The target is a bacterial calcium-binding protein, or possibly one domain of it. The site combines strand residues I62, M65 and Q91 to S94 with nearby L63, P99 and D97, offering a hydrophobic patch, exposed backbone and an acidic side chain.

Target sequence: MARRVDQGKTRRAHTGPKRLSTRQLNELVEDAILDAHDESEQRVGFHAVLEEHLAVPFTTTILGMSVEVEGVDFNDAEEIVAICRRGRHRQLISLADLPLPSPPPRGWEWVQAYRHWIRGGR

Starting nanobody (VHH): EVQLVESGGGLVQPGGSLRLSCAASGRTSSIPAMAWFRQAPGQEREFVAGIFLGVGSKLYADSVRGRFTNSRDNSKNTLYLQMNSLRAEDTAVYYCAAYRPDGGEDSLGPDDNFYWGQGTLVTVSS

Modelled complex:
Amino acid sequence: MARRVDQGKTRRAHTGPKRLSTRQLNELVEDAILDAHDESEQRVGFHAVLEEHLAVPFTTTILGMSVEVEGVDFNDAEEIVAICRRGRHRQLISLADLPLPSPPPRGWEWVQAYRHWIRGGR
Amino acid sequence: EVQLVESGGGLVQPGGSLRLSCAASGRTSSIPAMAWFRQAPGQEREFVAGIFLGVGSKLYADSVRGRFTNSRDNSKNTLYLQMNSLRAEDTAVYYCAAYRPDGGEDSLGPDDNFYWGQGTLVTVSS
């Protein structure tokens, strides 16, 4: 019996980030906004968990181009943004818009929780 | 199926301005991002400017940053590129592109993952 010596390739290497259930997302949101009394405090909570847990730097692909995400920050509207470098310049891209690579960086769950929260998730 | 039609190209002197338009039609409601690319003779197509159709984040190539402004009109499915302070090296065919939604909602892949317009020629010359 002939057996293929090719070991399994990650043919699905371009698979997007893992999907979390609504329950999992709600639990992460609850953790991020613990003790927050308004939306501004909730954004501070999310910024804190992202700074603590999101592994940076990481590379992702935006509009066909490789960029390096160096961290997260607030913009003037208190939106959480990714600090993206391409070439010698930095650009701020809303974390809600930022594509995650495959495999995603450690802490990616908190990015998904943030997106869930800004969409009005439970 | 998304169809893209660019317009607004032409001949302009250095230091001048042009505004490019890209009218999108078809199944546009699920497109996560749109962009402008350009290709000068004998060169590879290169990214110019992009916009995400979610929150509206914008991205620019270093060579156009501060001179070009990407924007959109949601009510008309139209993407714009305002090009100011034009230089001879901006001469190229400019293409509108829309990312093809395949199920990886935020994944933007290689050029094969775009719908492309036909292009509009911008010539910057004395």

Numbering runs sequentially along each chain and follows no antibody scheme. Initially, binder F47, F52, L59 and F114 cover the hydrophobic patch, while CDR2 residues 55 to 57 hydrogen-bond to target D97. All structures and binding effects here are computed predictions, not laboratory measurements.

Each trial modifies the baseline, the best design so far, which changes only where stated.

## Trial 1: G54R and V55I

In CDR2, G54 grazes target D97, and V55 rests against S94 and D97. Together, the replacements appear to favor binding in the model, and both enter the baseline. In a shifted pose, R54 forms a salt bridge with target D97, and I55 meets E79, I93 and S94. Charge pairing and added bulk may both contribute.

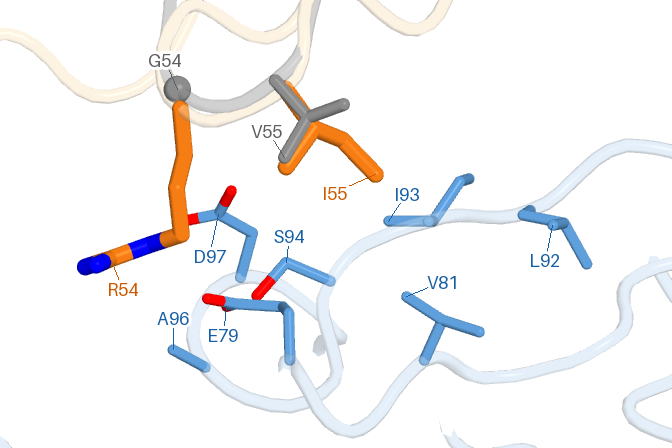
G54R and V55I near target E79, I93, S94 and D97, with old side chains gray, new ones orange and target residues blue. Throughout, dashed lines are the polar contacts of just the one model drawn; the description keeps to bonds found in a majority of the models.

## Trial 2: S57G

CDR2's S57 hydrogen-bonds to the backbone of target L92. The binder carrying glycine is predicted to underperform the baseline. G57 only brushes target Q91 and L92, and the pose moves, probably because the hydroxyl anchor is gone.

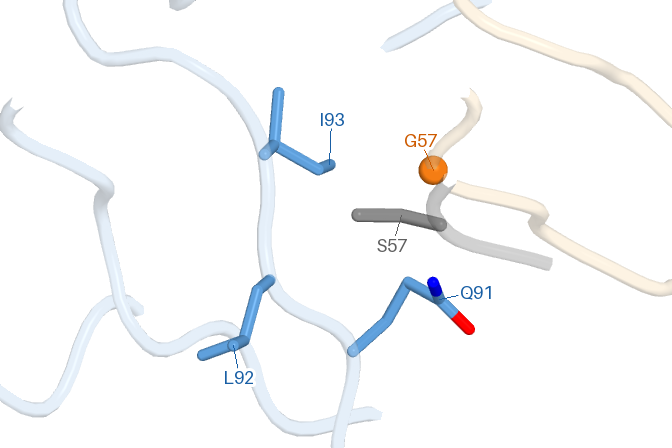
S57G beside target Q91, L92 and I93.

## Trial 3: S57N and L108I

S57 bonds to target L92, while CDR3's L108 skims P99, L100 and Q112. Per the model, this pair probably lowers affinity sharply. N57 keeps the bond, but I108 has no steady partner, and binder I55 and L59 lose target I93 and I62, respectively. Either replacement could be responsible.

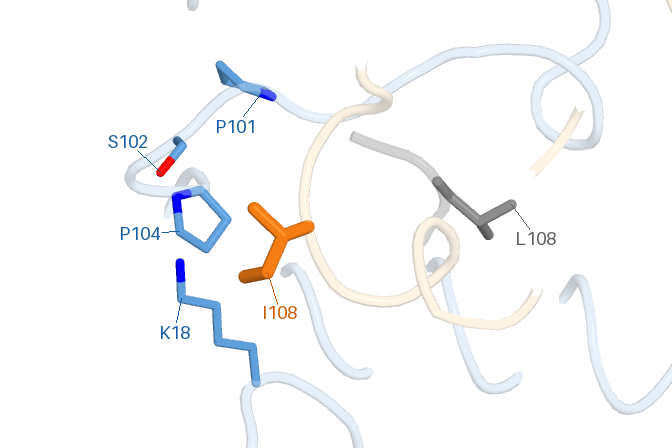
L108I with target K18, P101, S102 and P104.

## Trial 4: G109S

G109 in CDR3 lightly touches target P99 and L100. On its own, G109S appears binding-neutral in the prediction and is not kept. S109 finds no stable contact. The pose shifts and binder R54 gains a salt bridge to target E79, without evident net benefit.

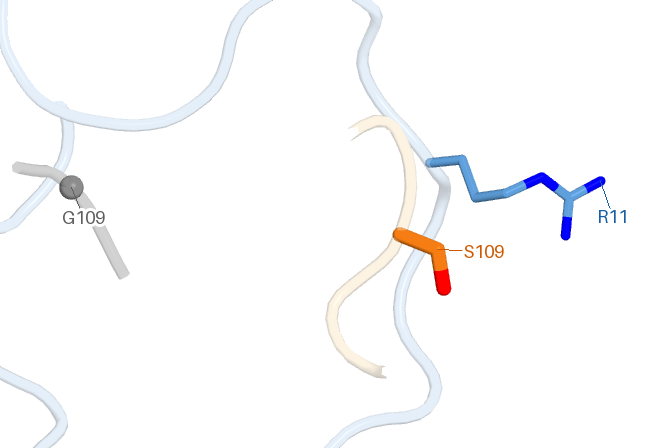
G109S near target R11.

## Trial 5: F52K and S107Y

CDR2's F52 lies against target I62, L63, I93 and D97; CDR3's S107 has no steady contact. This variant is predicted to bind far worse than the baseline and cannot be placed reliably. Putting a charge into the hydrophobic patch is a plausible cause, though F52K is not isolated.

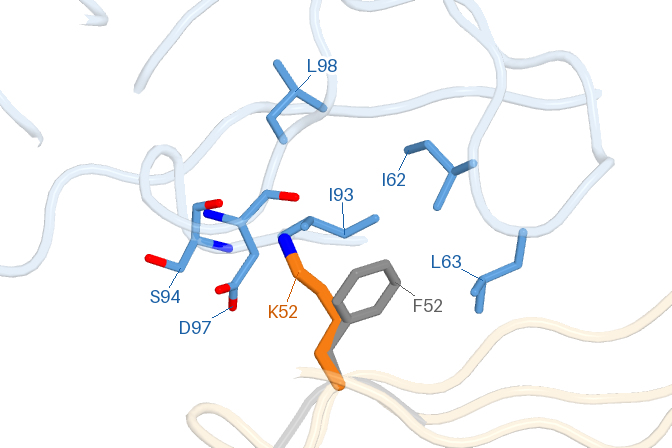
F52K, overlaid on the baseline pose, among target I62, L63, I93 and D97.

## Trial 6: R100A and N113Y

Neither CDR3 residue consistently touches the target. The model suggests that replacing both lowers affinity. Y113 reaches target K9, but the binder shifts, losing its R54 salt bridge to D97 and its S57 bond to L92. Those losses may outweigh the new contacts.

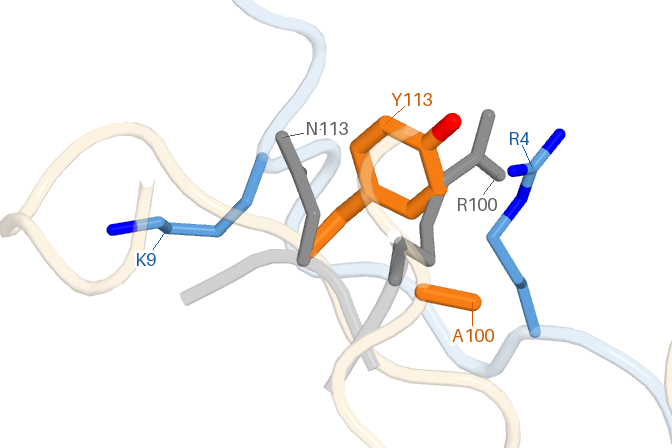
R100A and N113Y with target R4 and K9.

## Trial 7: R54L

R54 contacts target S94 and A96 and pairs with D97. Taken alone, R54L is predicted to disfavor binding. Of those partners, leucine retains only A96, suggesting that arginine's charge and reach matter here.

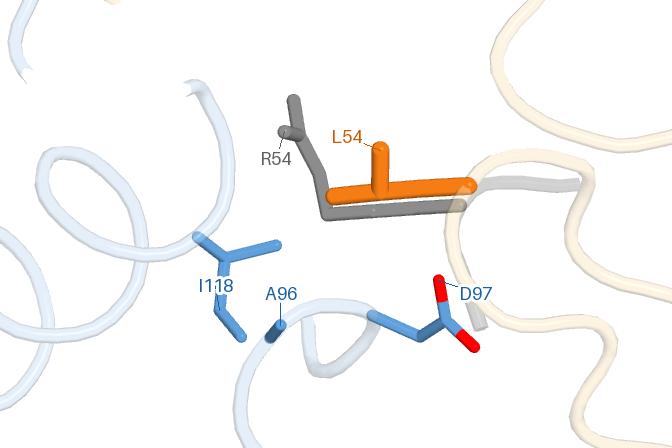
R54L near target A96, D97 and I118.

## Trial 8: I55L

I55 sits against target E79, I93 and S94. The leucine variant falls short of the baseline in computed binding. The pose shifts, and L55 makes only glancing contacts. The two side chains are equal in size, so isoleucine's branching near the backbone probably fits better.

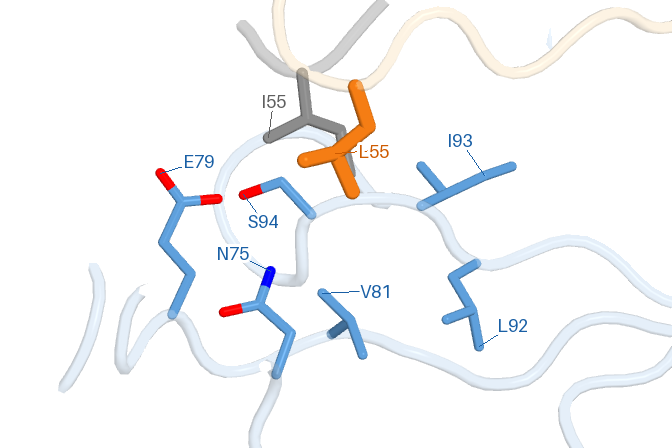
I55L among target E79, V81, I93 and S94.

## Trial 9: F52K and S107W

F52 covers the hydrophobic patch around target L63, while S107 lacks a regular partner. Per the model, these replacements probably cut affinity severely. No reliable pose emerges. F52K is shared with trial 5 and is the natural suspect, although both trials also put an aromatic residue at 107.

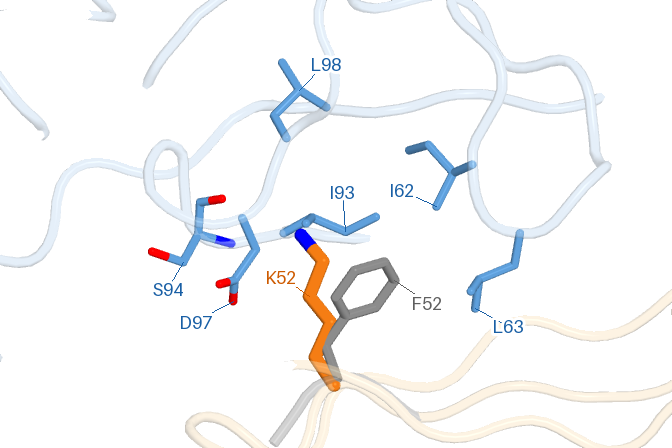
F52K, overlaid on the baseline pose, beside target I62, L63, I93 and D97.

## Trial 10: Y99W

Y99 in CDR3 makes no lasting target contact. By itself, Y99W appears to favor modelled binding, and it joins the baseline. W99 settles against target L63 and P99, while binder P32 gains D97 and R54 gains a salt bridge to E79. The larger ring likely reaches hydrophobic surface that tyrosine cannot hold steadily.

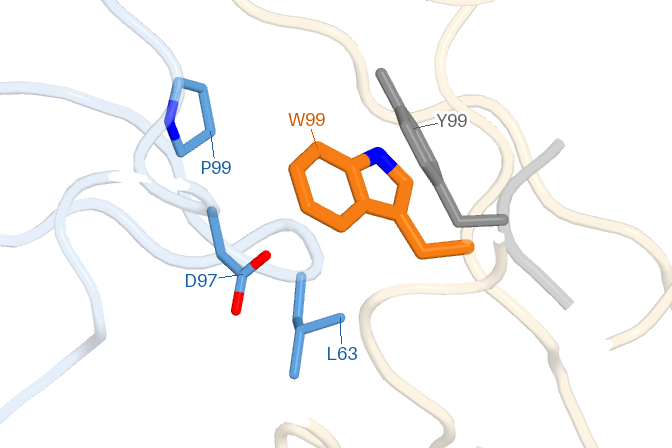
Y99W with target L63, D97 and P99.

## Trial 11: S57T and L59Y

In CDR2, S57 bonds to target L92, and L59 touches M65 and Q91. The binder carrying both replacements is expected to trail the baseline by a wide margin. Its pose is too uncertain to interpret. Tyrosine might crowd the strands, but this trial cannot separate the two effects.

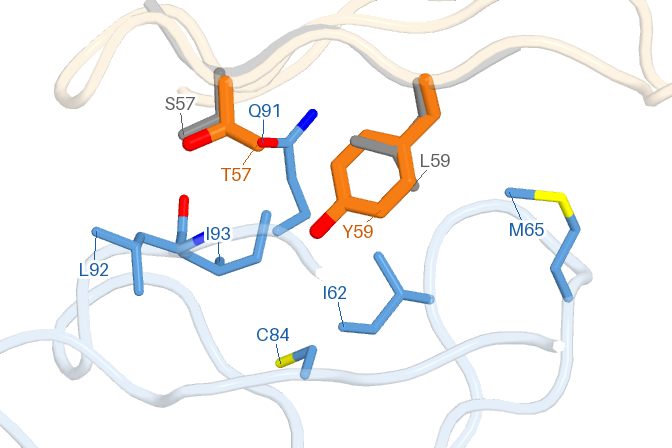
S57T and L59Y, overlaid on the baseline pose, near target M65, Q91 and L92.

## Trial 12: D111N

CDR3's D111 has no stable target partner. According to the model, D111N probably leaves affinity about the same, and it is not kept. N111 is equally unengaged, and binder P110 loses target P101 at no apparent cost.

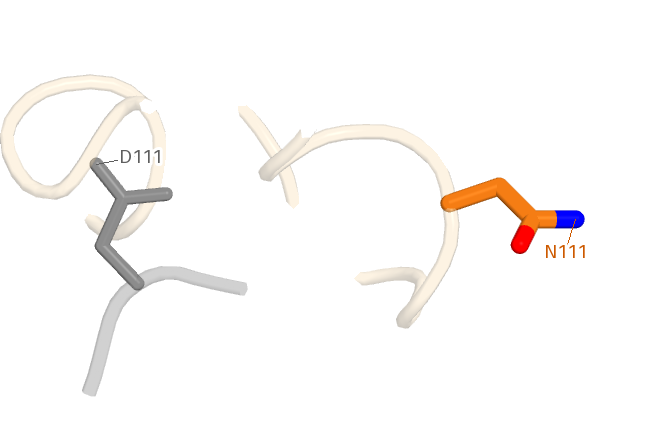
D111N, with no target residue close enough to draw.

## Trial 13: F52Y and S57A

F52 contacts target I62, L63, I93 and D97, and S57 bonds to L92. Jointly, the replacements are predicted to disfavor binding. Y52 loses target I62, and A57 loses the hydrogen bond. Adding a hydroxyl at the hydrophobic patch and removing one beside the strand could each be costly.

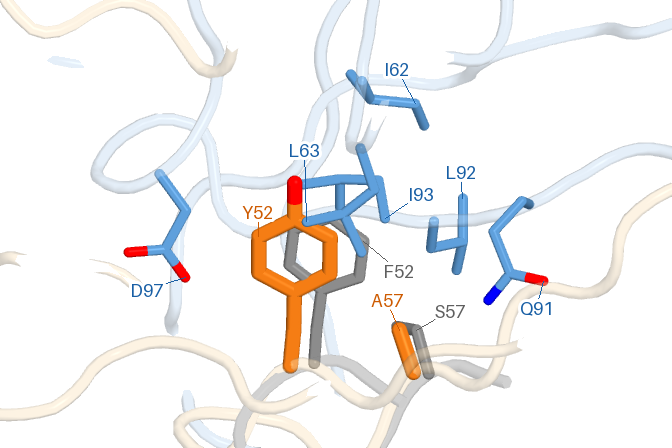
F52Y and S57A with target I62, L63, L92 and I93.

## Trial 14: N113D

N113 in CDR3 has no steady hold on the target. The aspartate variant outperforms the baseline in predicted binding and takes its place. The pose shifts, yet D113 also lacks a steady partner. The contacts do not explain this gain.

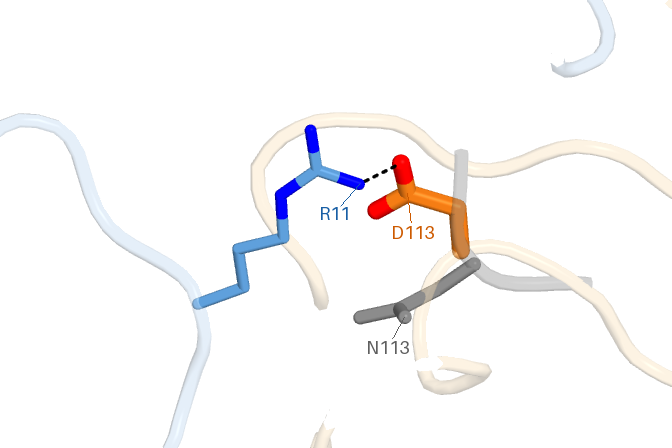
N113D near target R11.

## Trial 15: G104L and D113P

Neither of these CDR3 positions is in regular contact with the target. Per the model, the pair probably weakens binding greatly. The new residues remain unengaged, but the binder moves, with A33 losing target L63 and F52 losing I93. Removing glycine or adding proline may restrict the loop's shape.

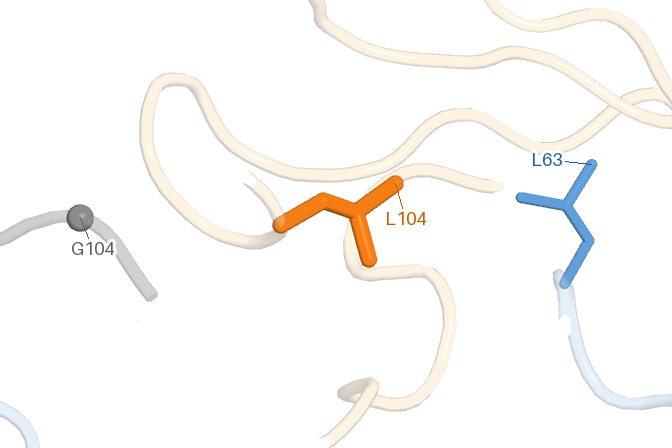
G104L near target L63.

## Trial 16: W99F

W99 now spans target I62, L63 and P99. Alone, W99F appears to strongly disfavor computed binding. F99 merely grazes L63 in a shifted pose. As with tyrosine, a single ring seems too small to span this surface.

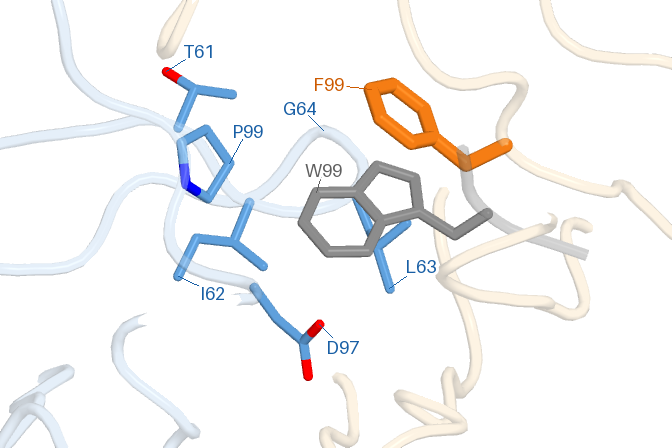
W99F among target I62, L63 and P99.

## Trial 17: S57T and L108M

S57 bonds to target L92, and L108 now leans on K9. The binder carrying both replacements is predicted to beat the baseline, and both are kept. The pose adjusts: T57 preserves the bond and adds packing against target Q91 and L92, while M108 stays on K9. Threonine's extra methyl may help, though neither replacement is isolated. The result also casts suspicion on L59Y in trial 11.

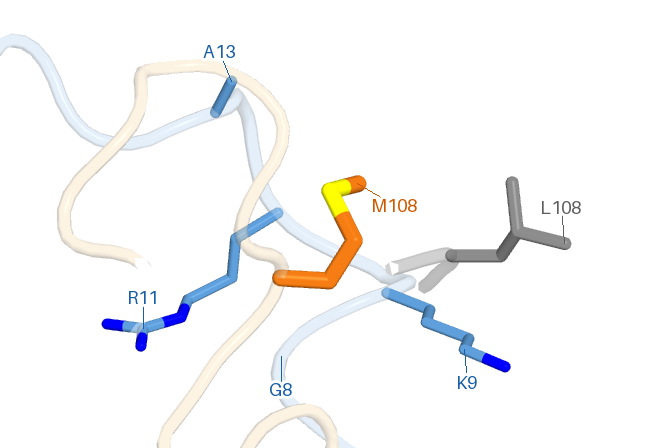
L108M with target G8, K9, R11 and A13.

## Trial 18: L59F

L59 rests on target Q91. The model indicates that L59F probably lowers affinity. F59 adds target M65 and I93, but the pose shifts, separating binder A33 from L63 and R54 from A96 and breaking Y60's backbone bond to R86. The ring seems to gain local contact at the expense of the wider fit.

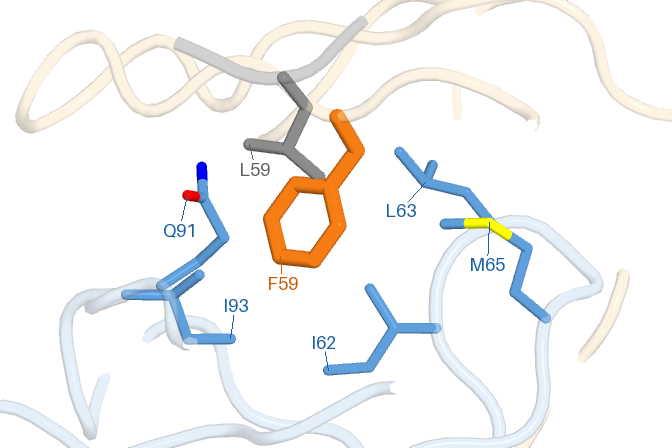
L59F among target M65, Q91 and I93.

## The resulting design

The best design comes from trial 17 and carries G54R, V55I, S57T, Y99W, L108M and N113D. It is predicted to bind far better than the starting nanobody, with a confidently modelled interface.

Final sequence: EVQLVESGGGLVQPGGSLRLSCAASGRTSSIPAMAWFRQAPGQEREFVAGIFLRIGTKLYADSVRGRFTNSRDNSKNTLYLQMNSLRAEDTAVYYCAAWRPDGGEDSMGPDDDFYWGQGTLVTVSS

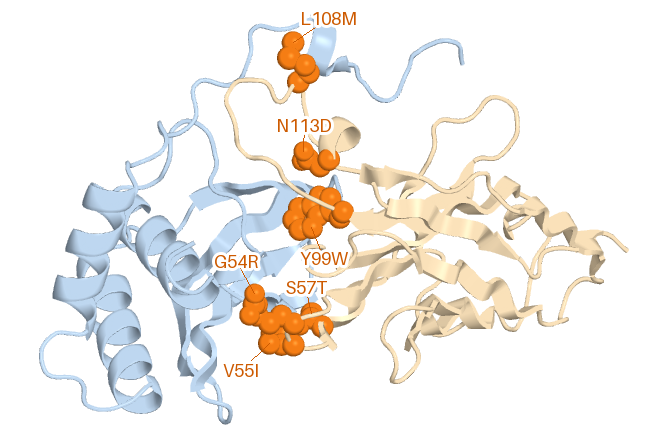
The final complex, with the target pale blue, the binder pale orange and side chains that differ from the start as orange spheres.

The predictions favor a binder that surrounds target L63 with hydrophobic side chains, here A33, F47, F52, W99 and F114. Position 99 does best with tryptophan, ahead of either smaller aromatic. In CDR2, they favor arginine at 54 facing target D97, isoleucine at 55 against I93, and a small hydroxyl-bearing residue at 57 for the L92 backbone. Aspartate is preferred to asparagine at 113 for unclear reasons, and M108 has support only alongside T57.

The predictions argue against leucine at 54 or 55, glycine at 57 and aromatic bulk at 59. Paired replacements also warn, less specifically, against lysine or tyrosine at 52 and against stiffening CDR3. A new contact is most promising when it leaves the hydrophobic cluster and the polar anchors to target D97 and L92 intact.